Designing a minibinder against a fungal RNase III domain-containing protein

The target is an RNase III domain-containing protein from Agaricineae.

Target sequence: MQRSVVALIHSRDFSFALPPLTQRAWPMLCDDLDRERLEFLGDALIGSAISEILFHCRPNEGPGFYTNARMVLVANSTFAHLMQKVGLFELCGTAKKAGDAFETVLAAFHHEFGPQAFQTYLRKSFSPLIESVGSACDRYQCV

Starting binder sequence: MEEKRKRIKKYLKIIKKHIKKIEKKLDKGDVSDEDINTIGYILFFIFLQLKEIIEYLEEIKKEQ

Folding the sequences together gives this model.
């Protein structure tokens, strides 16, 4: 699962962008307390949204698939690779910092544009990654 | 001490690289909304890195 996701993120066929933000988001993101609160919120929001997408996209999976797929998809290392793809990882420095920043900016997007826009953004952005984990699982389920 | 100074210099090099990316986007003449959003993210992440540099400078000051 993880190797498949990382390979896809760095492929020429994979496209990714951070969500659009307006001027309202930047003051919250620049405030130390609000940024920490956004990071906390983003961790839960992303996990919930990814769980819901997996539930609908892969309805016939056996026990453990959803847990393993979510674990890979919302890992700090996955977020760090996405931040590398958009050219911002060097400014973060570590996978943990990149993952925390990713969660934080996604929470800012949720706060500004609401849960429907957030879910739509994640579905669009993560669909190829979800297909990648599903295909990797299918290949290793042979008899 | 010397490690902290080297790390600050490394961060400044990375910041300079990303400032050049912003300049290239502004030099295009036709700056899209996507470009503005990208510039905003670059500036935000530079801001976070500058805060870390300030923290390293305070640590150096305390060790002297």
């Amino acid at each position: 699962m993880q190797r498949s996701v990382v390979a896809l993120i760095h492929s020429r066929d994979f496209s990714f962008a951070l969500p659009p933000l307006t001027q309202r988001a930047w003051p919250m993101l620049c405030d130390d307390l609000d940024r920490e609160r956004l990071e906390f919120l983003g961790d839960a929001l992303i996990g919930s949204a990814i769980s819901e997408i997996l539930f609908h996209c892969r309805p016939n999976e056996g026990p453990g698939f959803y847990t393993n797929a979510r674990m890979v998809l919302v890992a700090n290392s996955t977020f760090a690779h996405l931040m590398q793809k958009v050219g911002l990882f060097e400014l973060c420095g570590t996978a943990k910092k990149a993952g925390d920043a990713f969660e934080t900016v996604l929470a800012a997007f949720h706060h500004e544009f609401g849960p429907q826009a957030f879910q739509t953004y994640l579905r669009k952005s993560f669909s190829p990654l979800i297909e990648s984990v599903g295909s990797a699982c299918d290949r290793y389920q042979c008899v | 001490m010397e490690e902290k100074r080297k790390r600050i210099k490394k961060y400044l090099k990375i910041i300079k690289k990303h400032i050049k990316k912003i300049e290239k986007k502004l030099d295009k003449g036709d700056v899209s909304d996507e470009d503005i959003n990208t510039i905003g993210y670059i500036l935000f992440f530079i801001f976070l890195q500058l805060k870390e540099i300030i923290e390293y400078l305070e640590e150096i000051k305390k060790e002297q």

All structures and binding outcomes described here come from computational prediction, and none has been measured.

The first variant carries Y41I, and the starting design serves as the reference. On the binder's second helix, Y41 lies against target residues L18, P19, L21, W26 and V105 and hydrogen bonds to the P19 backbone. Predicted affinity falls. Isoleucine keeps only the L18 contact, which suggests that it is too short to span this hydrophobic patch.

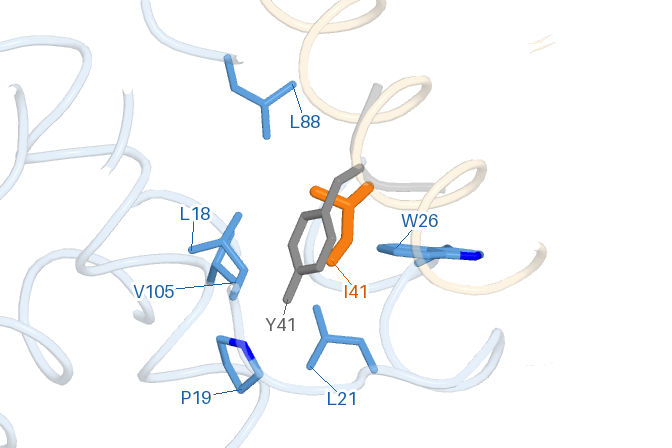
Y41I beside target L18, P19, L21, W26, L88 and V105, with the old side chain gray, the new one orange and target residues blue. In every panel, a dashed line is a polar contact in that particular model; the discussion ignores those that don't recur across predictions.

I46F enlarges a second-helix residue that rests on target L91. The variant underperforms in silico. Phenylalanine still meets L91, while nearby binder residues gain contacts with L88 and L91 and lose one with P20. The ring may shift the helix, but the contacts offer no clear explanation.

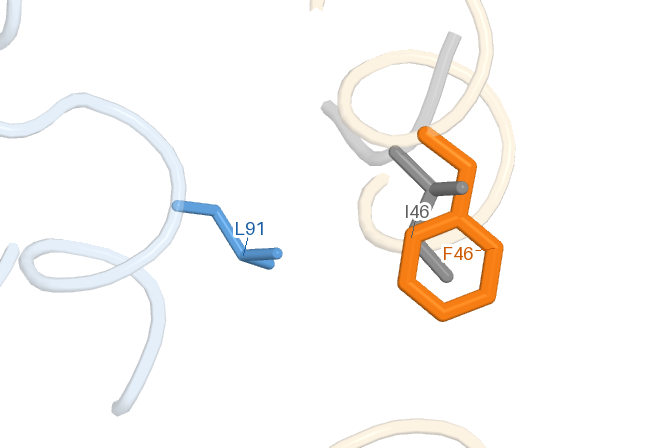
I46F beside target L91.

N37Q lengthens a second-helix residue that touches target P20 and hydrogen bonds to the backbone of P19 and L21. Predicted affinity is essentially unchanged. Glutamine gives up the P19 bond but adds packing against L21, apparently an even trade.

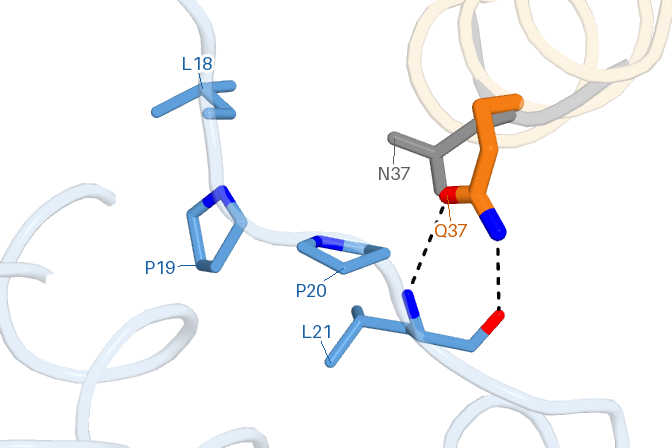
N37Q beside target L18, P19, P20 and L21.

G40L+E52S alters a glycine that grazes target W26 and a glutamate that forms a salt bridge with target K97. The pair is computed to be neutral. Leucine settles against W26, serine makes no stable contact, and binder N37 loses its backbone hydrogen bonds. Gains and losses may cancel, or each may matter little.

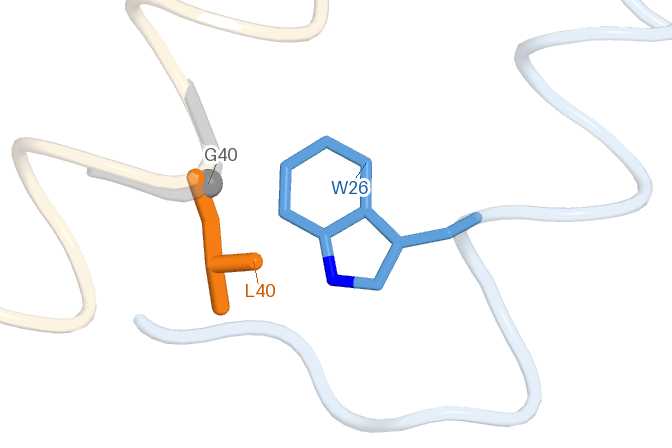
G40L beside target W26.

In F45L+E52M, the same glutamate changes along with F45, which sits among target M83, L88, L91, C92 and A101. The variant performs about like the reference in silico. Leucine no longer reaches M83 or A101, and methionine lies against K97 without a charge pair. A smaller side chain in the hydrophobic pocket seems tolerable in this combination.

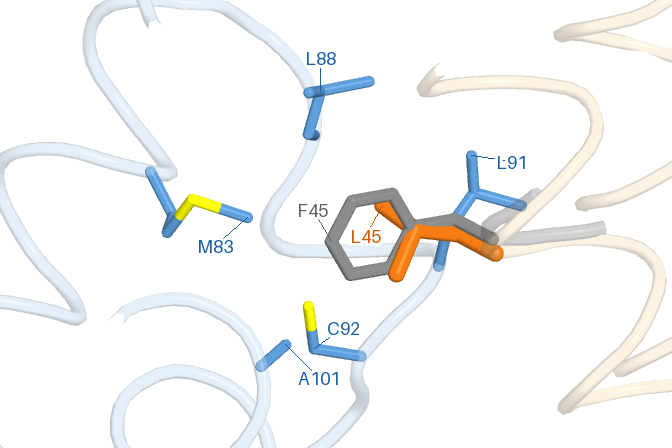
F45L among target M83, L88, L91, C92 and A101.

On the binder's first helix, I14F replaces a residue that contacts target E90 and L91. Little change in affinity is expected. The ring touches only E90, while binder Q49 gains a hydrogen bond to the E90 backbone, perhaps offsetting the loss.

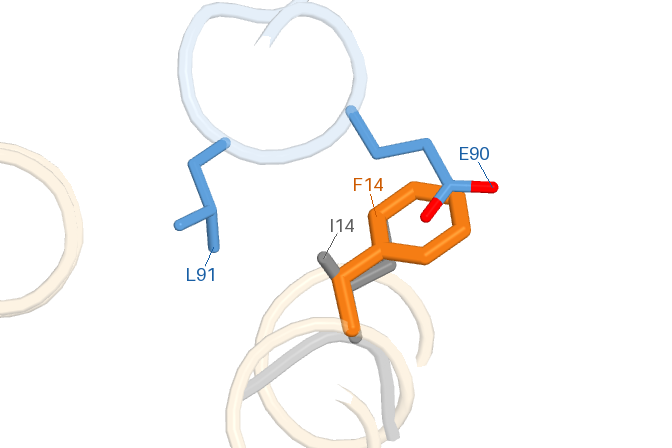
I14F beside target E90 and L91.

N37L replaces the asparagine that touches target P20 and bonds to the backbone of P19 and L21. This variant outperforms the reference in silico. Leucine cannot form those bonds, but it packs against both P20 and L21. Since the polar glutamine reached the same residues without benefit, this loop probably prefers a nonpolar partner. The N37L design becomes the reference.

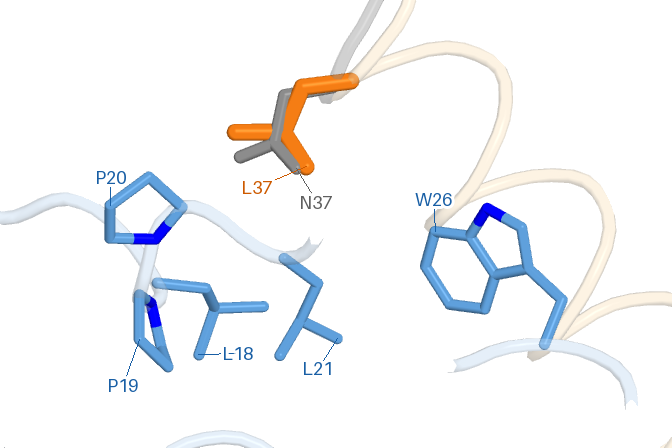
N37L beside target L18, P19, P20, L21 and W26.

I14V+I42L makes conservative changes to I14, against target E90 and L91, and I42, at the fringe of target L88 and L91. Predicted affinity holds steady. Valine keeps both contacts and leucine rests more fully on L88, so the hydrophobic surface is probably much as before.

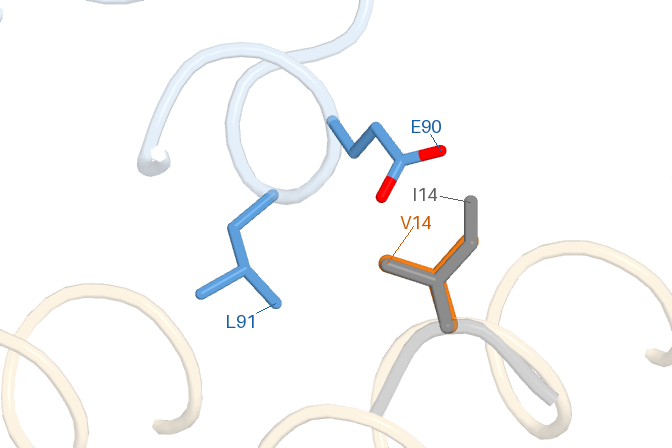
I14V beside target E90 and L91.

E52D shortens the acidic side chain paired with target K97. The mutation is computed to make no real difference. Aspartate preserves the salt bridge, presumably because the flexible lysine can reach either acid.

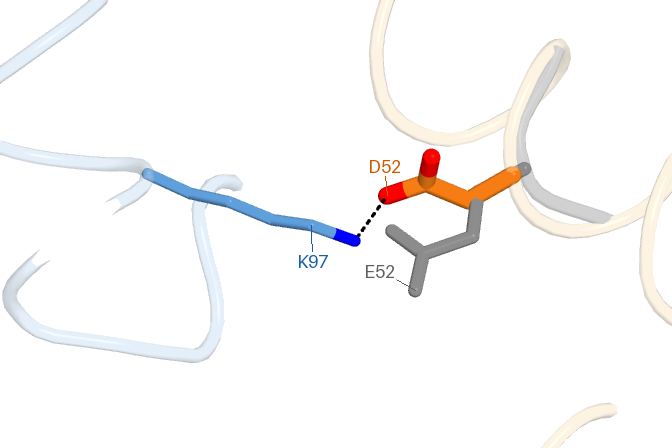
E52D beside target K97.

L37Q+F45W changes the leucine on target P20 and L21 and the phenylalanine in the pocket around target M83 and A101. Predicted affinity falls sharply. Glutamine exchanges packing on L21 for a hydrogen bond to its backbone, while tryptophan keeps the pocket contacts and adds V105. Glutamine likely surrenders the advantage of leucine, and tryptophan may crowd the pocket, but their shares cannot be separated. A longer list of contacts need not mean a better fit.

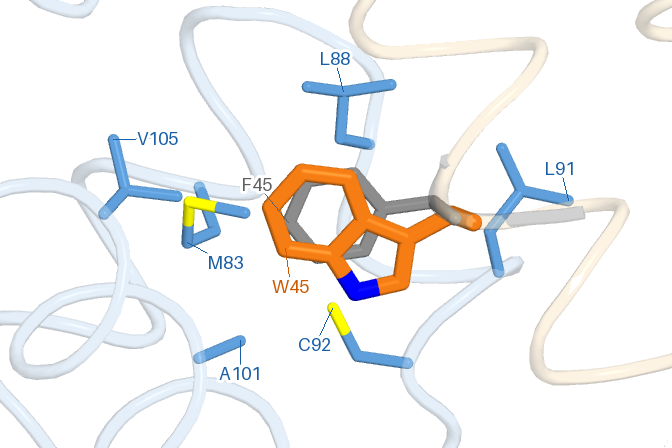
F45W among target M83, L88, L91, C92, A101 and V105.

G40N+Q49A changes the glycine near target W26 and a second-helix glutamine that lies against target L91. The combination is expected to enhance affinity. Asparagine packs on W26, alanine only brushes L91, and binder Y11 gains a hydrogen bond to the backbone of target C92. Covering W26 may help, as may making room for the first helix to approach, but neither mutation is tested alone. Both join N37L in the new reference.

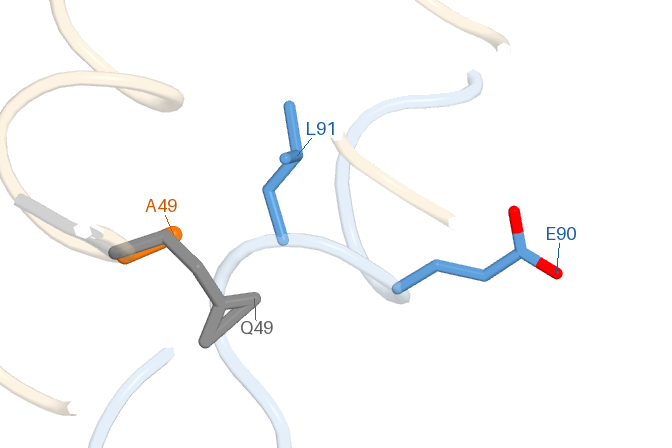
Q49A beside target E90 and L91.

H18A+Y41S trims two rings. Binder H18, on the first helix, touches target L91 and bonds to the G87 backbone, while Y41 covers the patch around target L21 and W26. The pair is computed to be unfavorable. Alanine retains the L91 contact without the bond, serine leaves the patch largely bare, and the salt bridge from binder K17 to target E90 disappears. The result fits a need for bulk at position 41, although H18A may contribute.

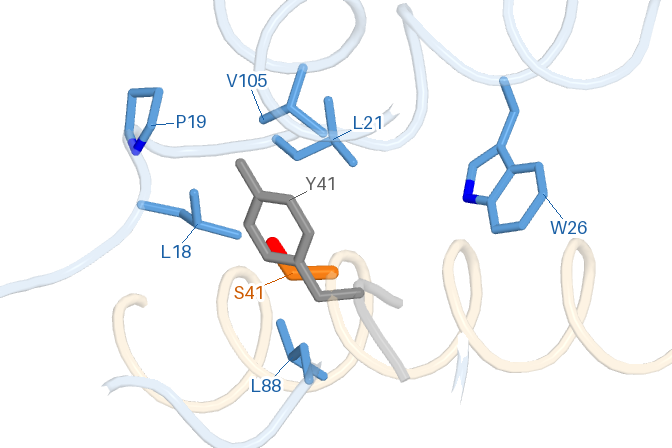
Y41S beside target L18, P19, L21, W26, L88 and V105.

L37T+L48F replaces two second-helix leucines, one on target P20 and L21 and the other on target R35. This variant underperforms by a wide margin in silico. Threonine has no lasting contact, and phenylalanine merely skims R35 and K97. Both sites lose packing, so either mutation could be responsible.

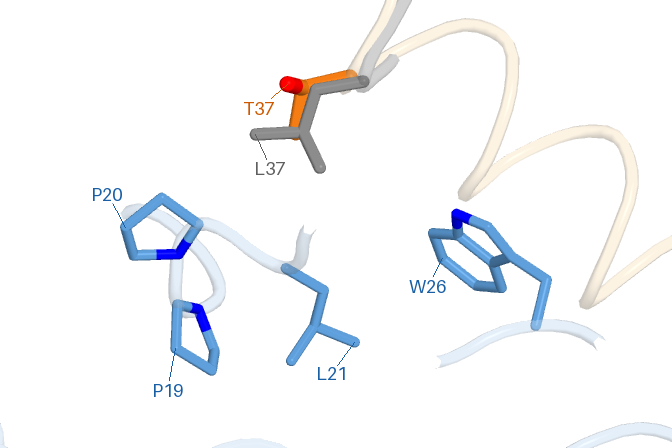
L37T beside target P19, P20, L21 and W26.

L48Q+E52L changes the leucine against target R35 and the glutamate that lies along target K97 and pairs with its charge. The mutations are expected to reduce affinity. Both new side chains make only marginal contact, and binder Y11 and H18 lose their hydrogen bonds to the target backbone. Earlier variants lost the K97 salt bridge without a net penalty, so suspicion leans toward L48Q. Leucine may suit the nonpolar stem of the arginine better.

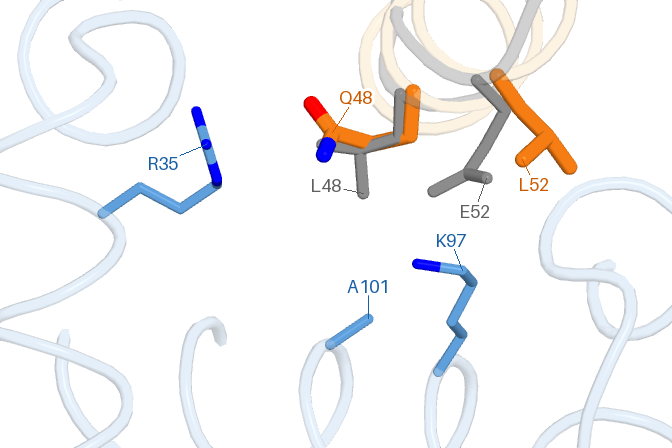
L48Q+E52L beside target R35, K97 and A101.

I14F+F45L combines changes to the isoleucine on target E90 and L91 and the phenylalanine in the adjoining pocket. Predicted affinity drops steeply. The model cannot place this binder reliably, so its contacts give no explanation. Each mutation appeared in a neutral variant of the starting design, which shows that tolerance may not carry over to a new combination or background.

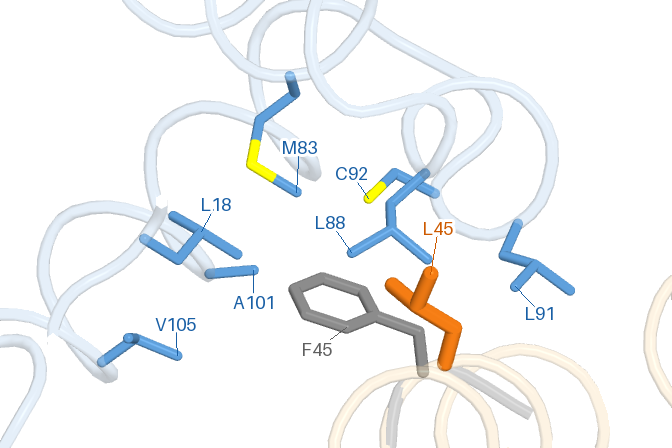
F45L, with the variant laid onto the reference pose, among target L18, M83, L88, L91, C92, A101 and V105.

F44N replaces a second-helix ring that contacts target W26, L29, R35 and V105. The mutation is computed to be unfavorable. Asparagine reaches only W26, and binder L37 slips off target L21. A small polar group probably cannot cover this broad, mostly nonpolar surface.

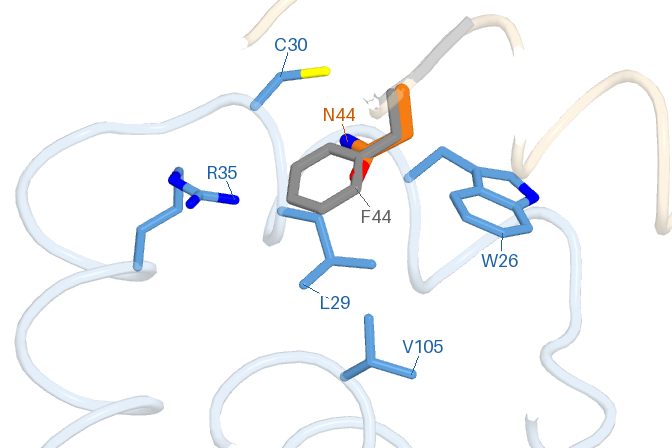
F44N beside target W26, L29, C30, R35 and V105.

I15Q changes a first-helix residue that has only slight contact with target L91. It is expected to reduce affinity greatly. Glutamine makes no stable contact with the target, and both the K17 salt bridge to target E90 and the H18 bond to target G87 are lost. The effect is probably indirect: isoleucine may help pack the binder's helices together and hold its neighbors in position.

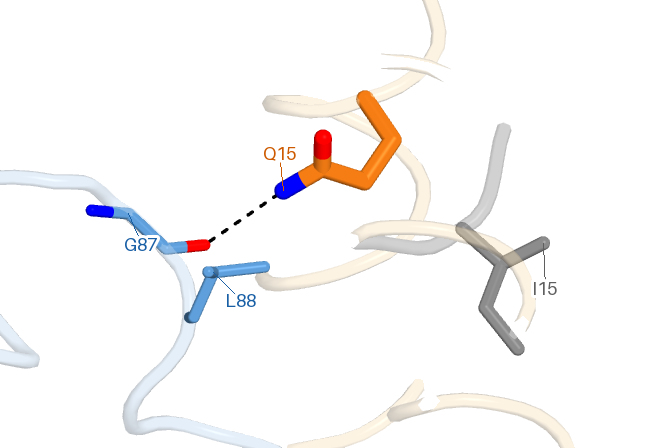
I15Q, with the reference binder laid onto the new pose, near target G87 and L88.

E52D+K61E shortens the partner of target K97 and reverses a charge near the binder's C-terminus, where K61 has no regular contact with the target. Predicted affinity barely moves. Aspartate again keeps the salt bridge, and E61 stays clear of the target, consistent with little effect from either.

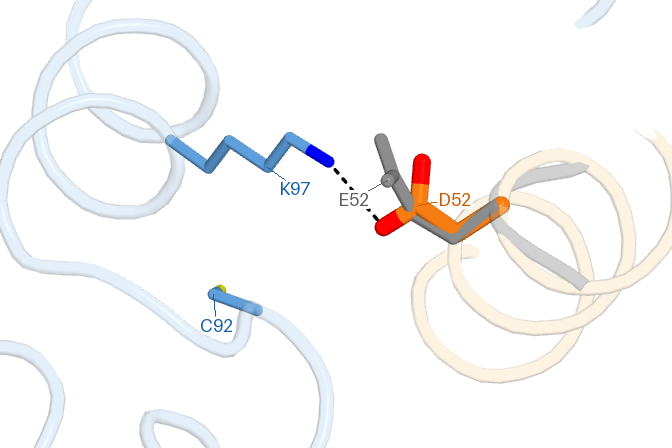
E52D beside target C92 and K97.

Y41L+A49G replaces the tyrosine on the patch around target L21 and W26 and the alanine at the edge of target L91. The variant underperforms in silico. Leucine contacts L18, L21, L88 and V105 but loses W26 and the P19 hydrogen bond, and binder Y11 no longer bonds to target C92. As with isoleucine, hydrophobicity alone seems unable to replace tyrosine, though glycine may also loosen the helix.

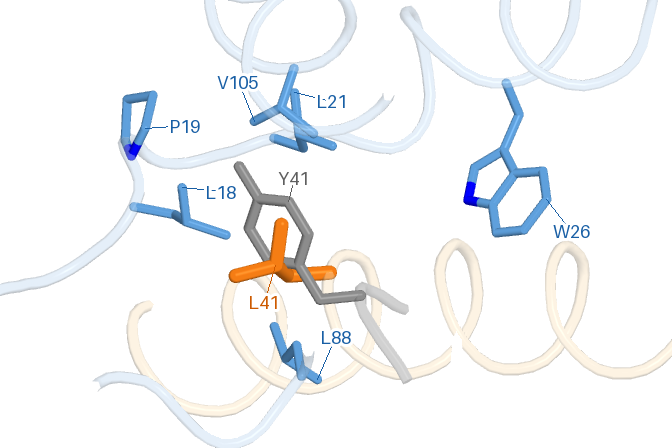
Y41L beside target L18, P19, L21, W26, L88 and V105.

The best design overall carries N37L+G40N+Q49A. It far outperforms the starting design in silico, and its interface is predicted with confidence.

Final binder sequence: MEEKRKRIKKYLKIIKKHIKKIEKKLDKGDVSDEDILTINYILFFIFLALKEIIEYLEEIKKEQ

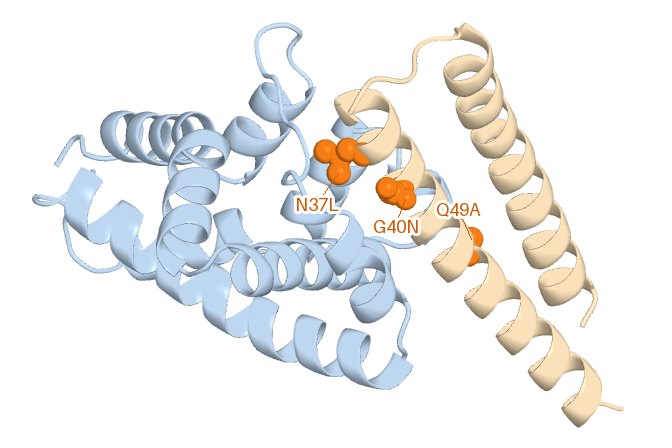
The final complex, with the target pale blue, the binder pale orange and side chains that differ from the start as orange spheres.

For this target, the predictions favor a largely hydrophobic face on the binder's second helix. Leucine suits position 37, against target P20 and L21. Tyrosine suits position 41, where it reaches W26 and bonds to the P19 backbone, and phenylalanine suits position 44, across W26, L29 and R35. On less direct evidence, they favor keeping F45 in the pocket lined by target M83, L88 and L91, keeping L48 against target R35, and pairing N40 with A49. Position 52 accepts either acid opposite target K97, although that salt bridge appears dispensable.

On the first helix, the predictions favor retaining I15, which seems to support the contacts of binder K17 and H18 with target E90 and G87. They argue against smaller side chains at 41 and 44, polar ones at 15 and 37, phenylalanine at 46, and the pairing of I14F with F45L.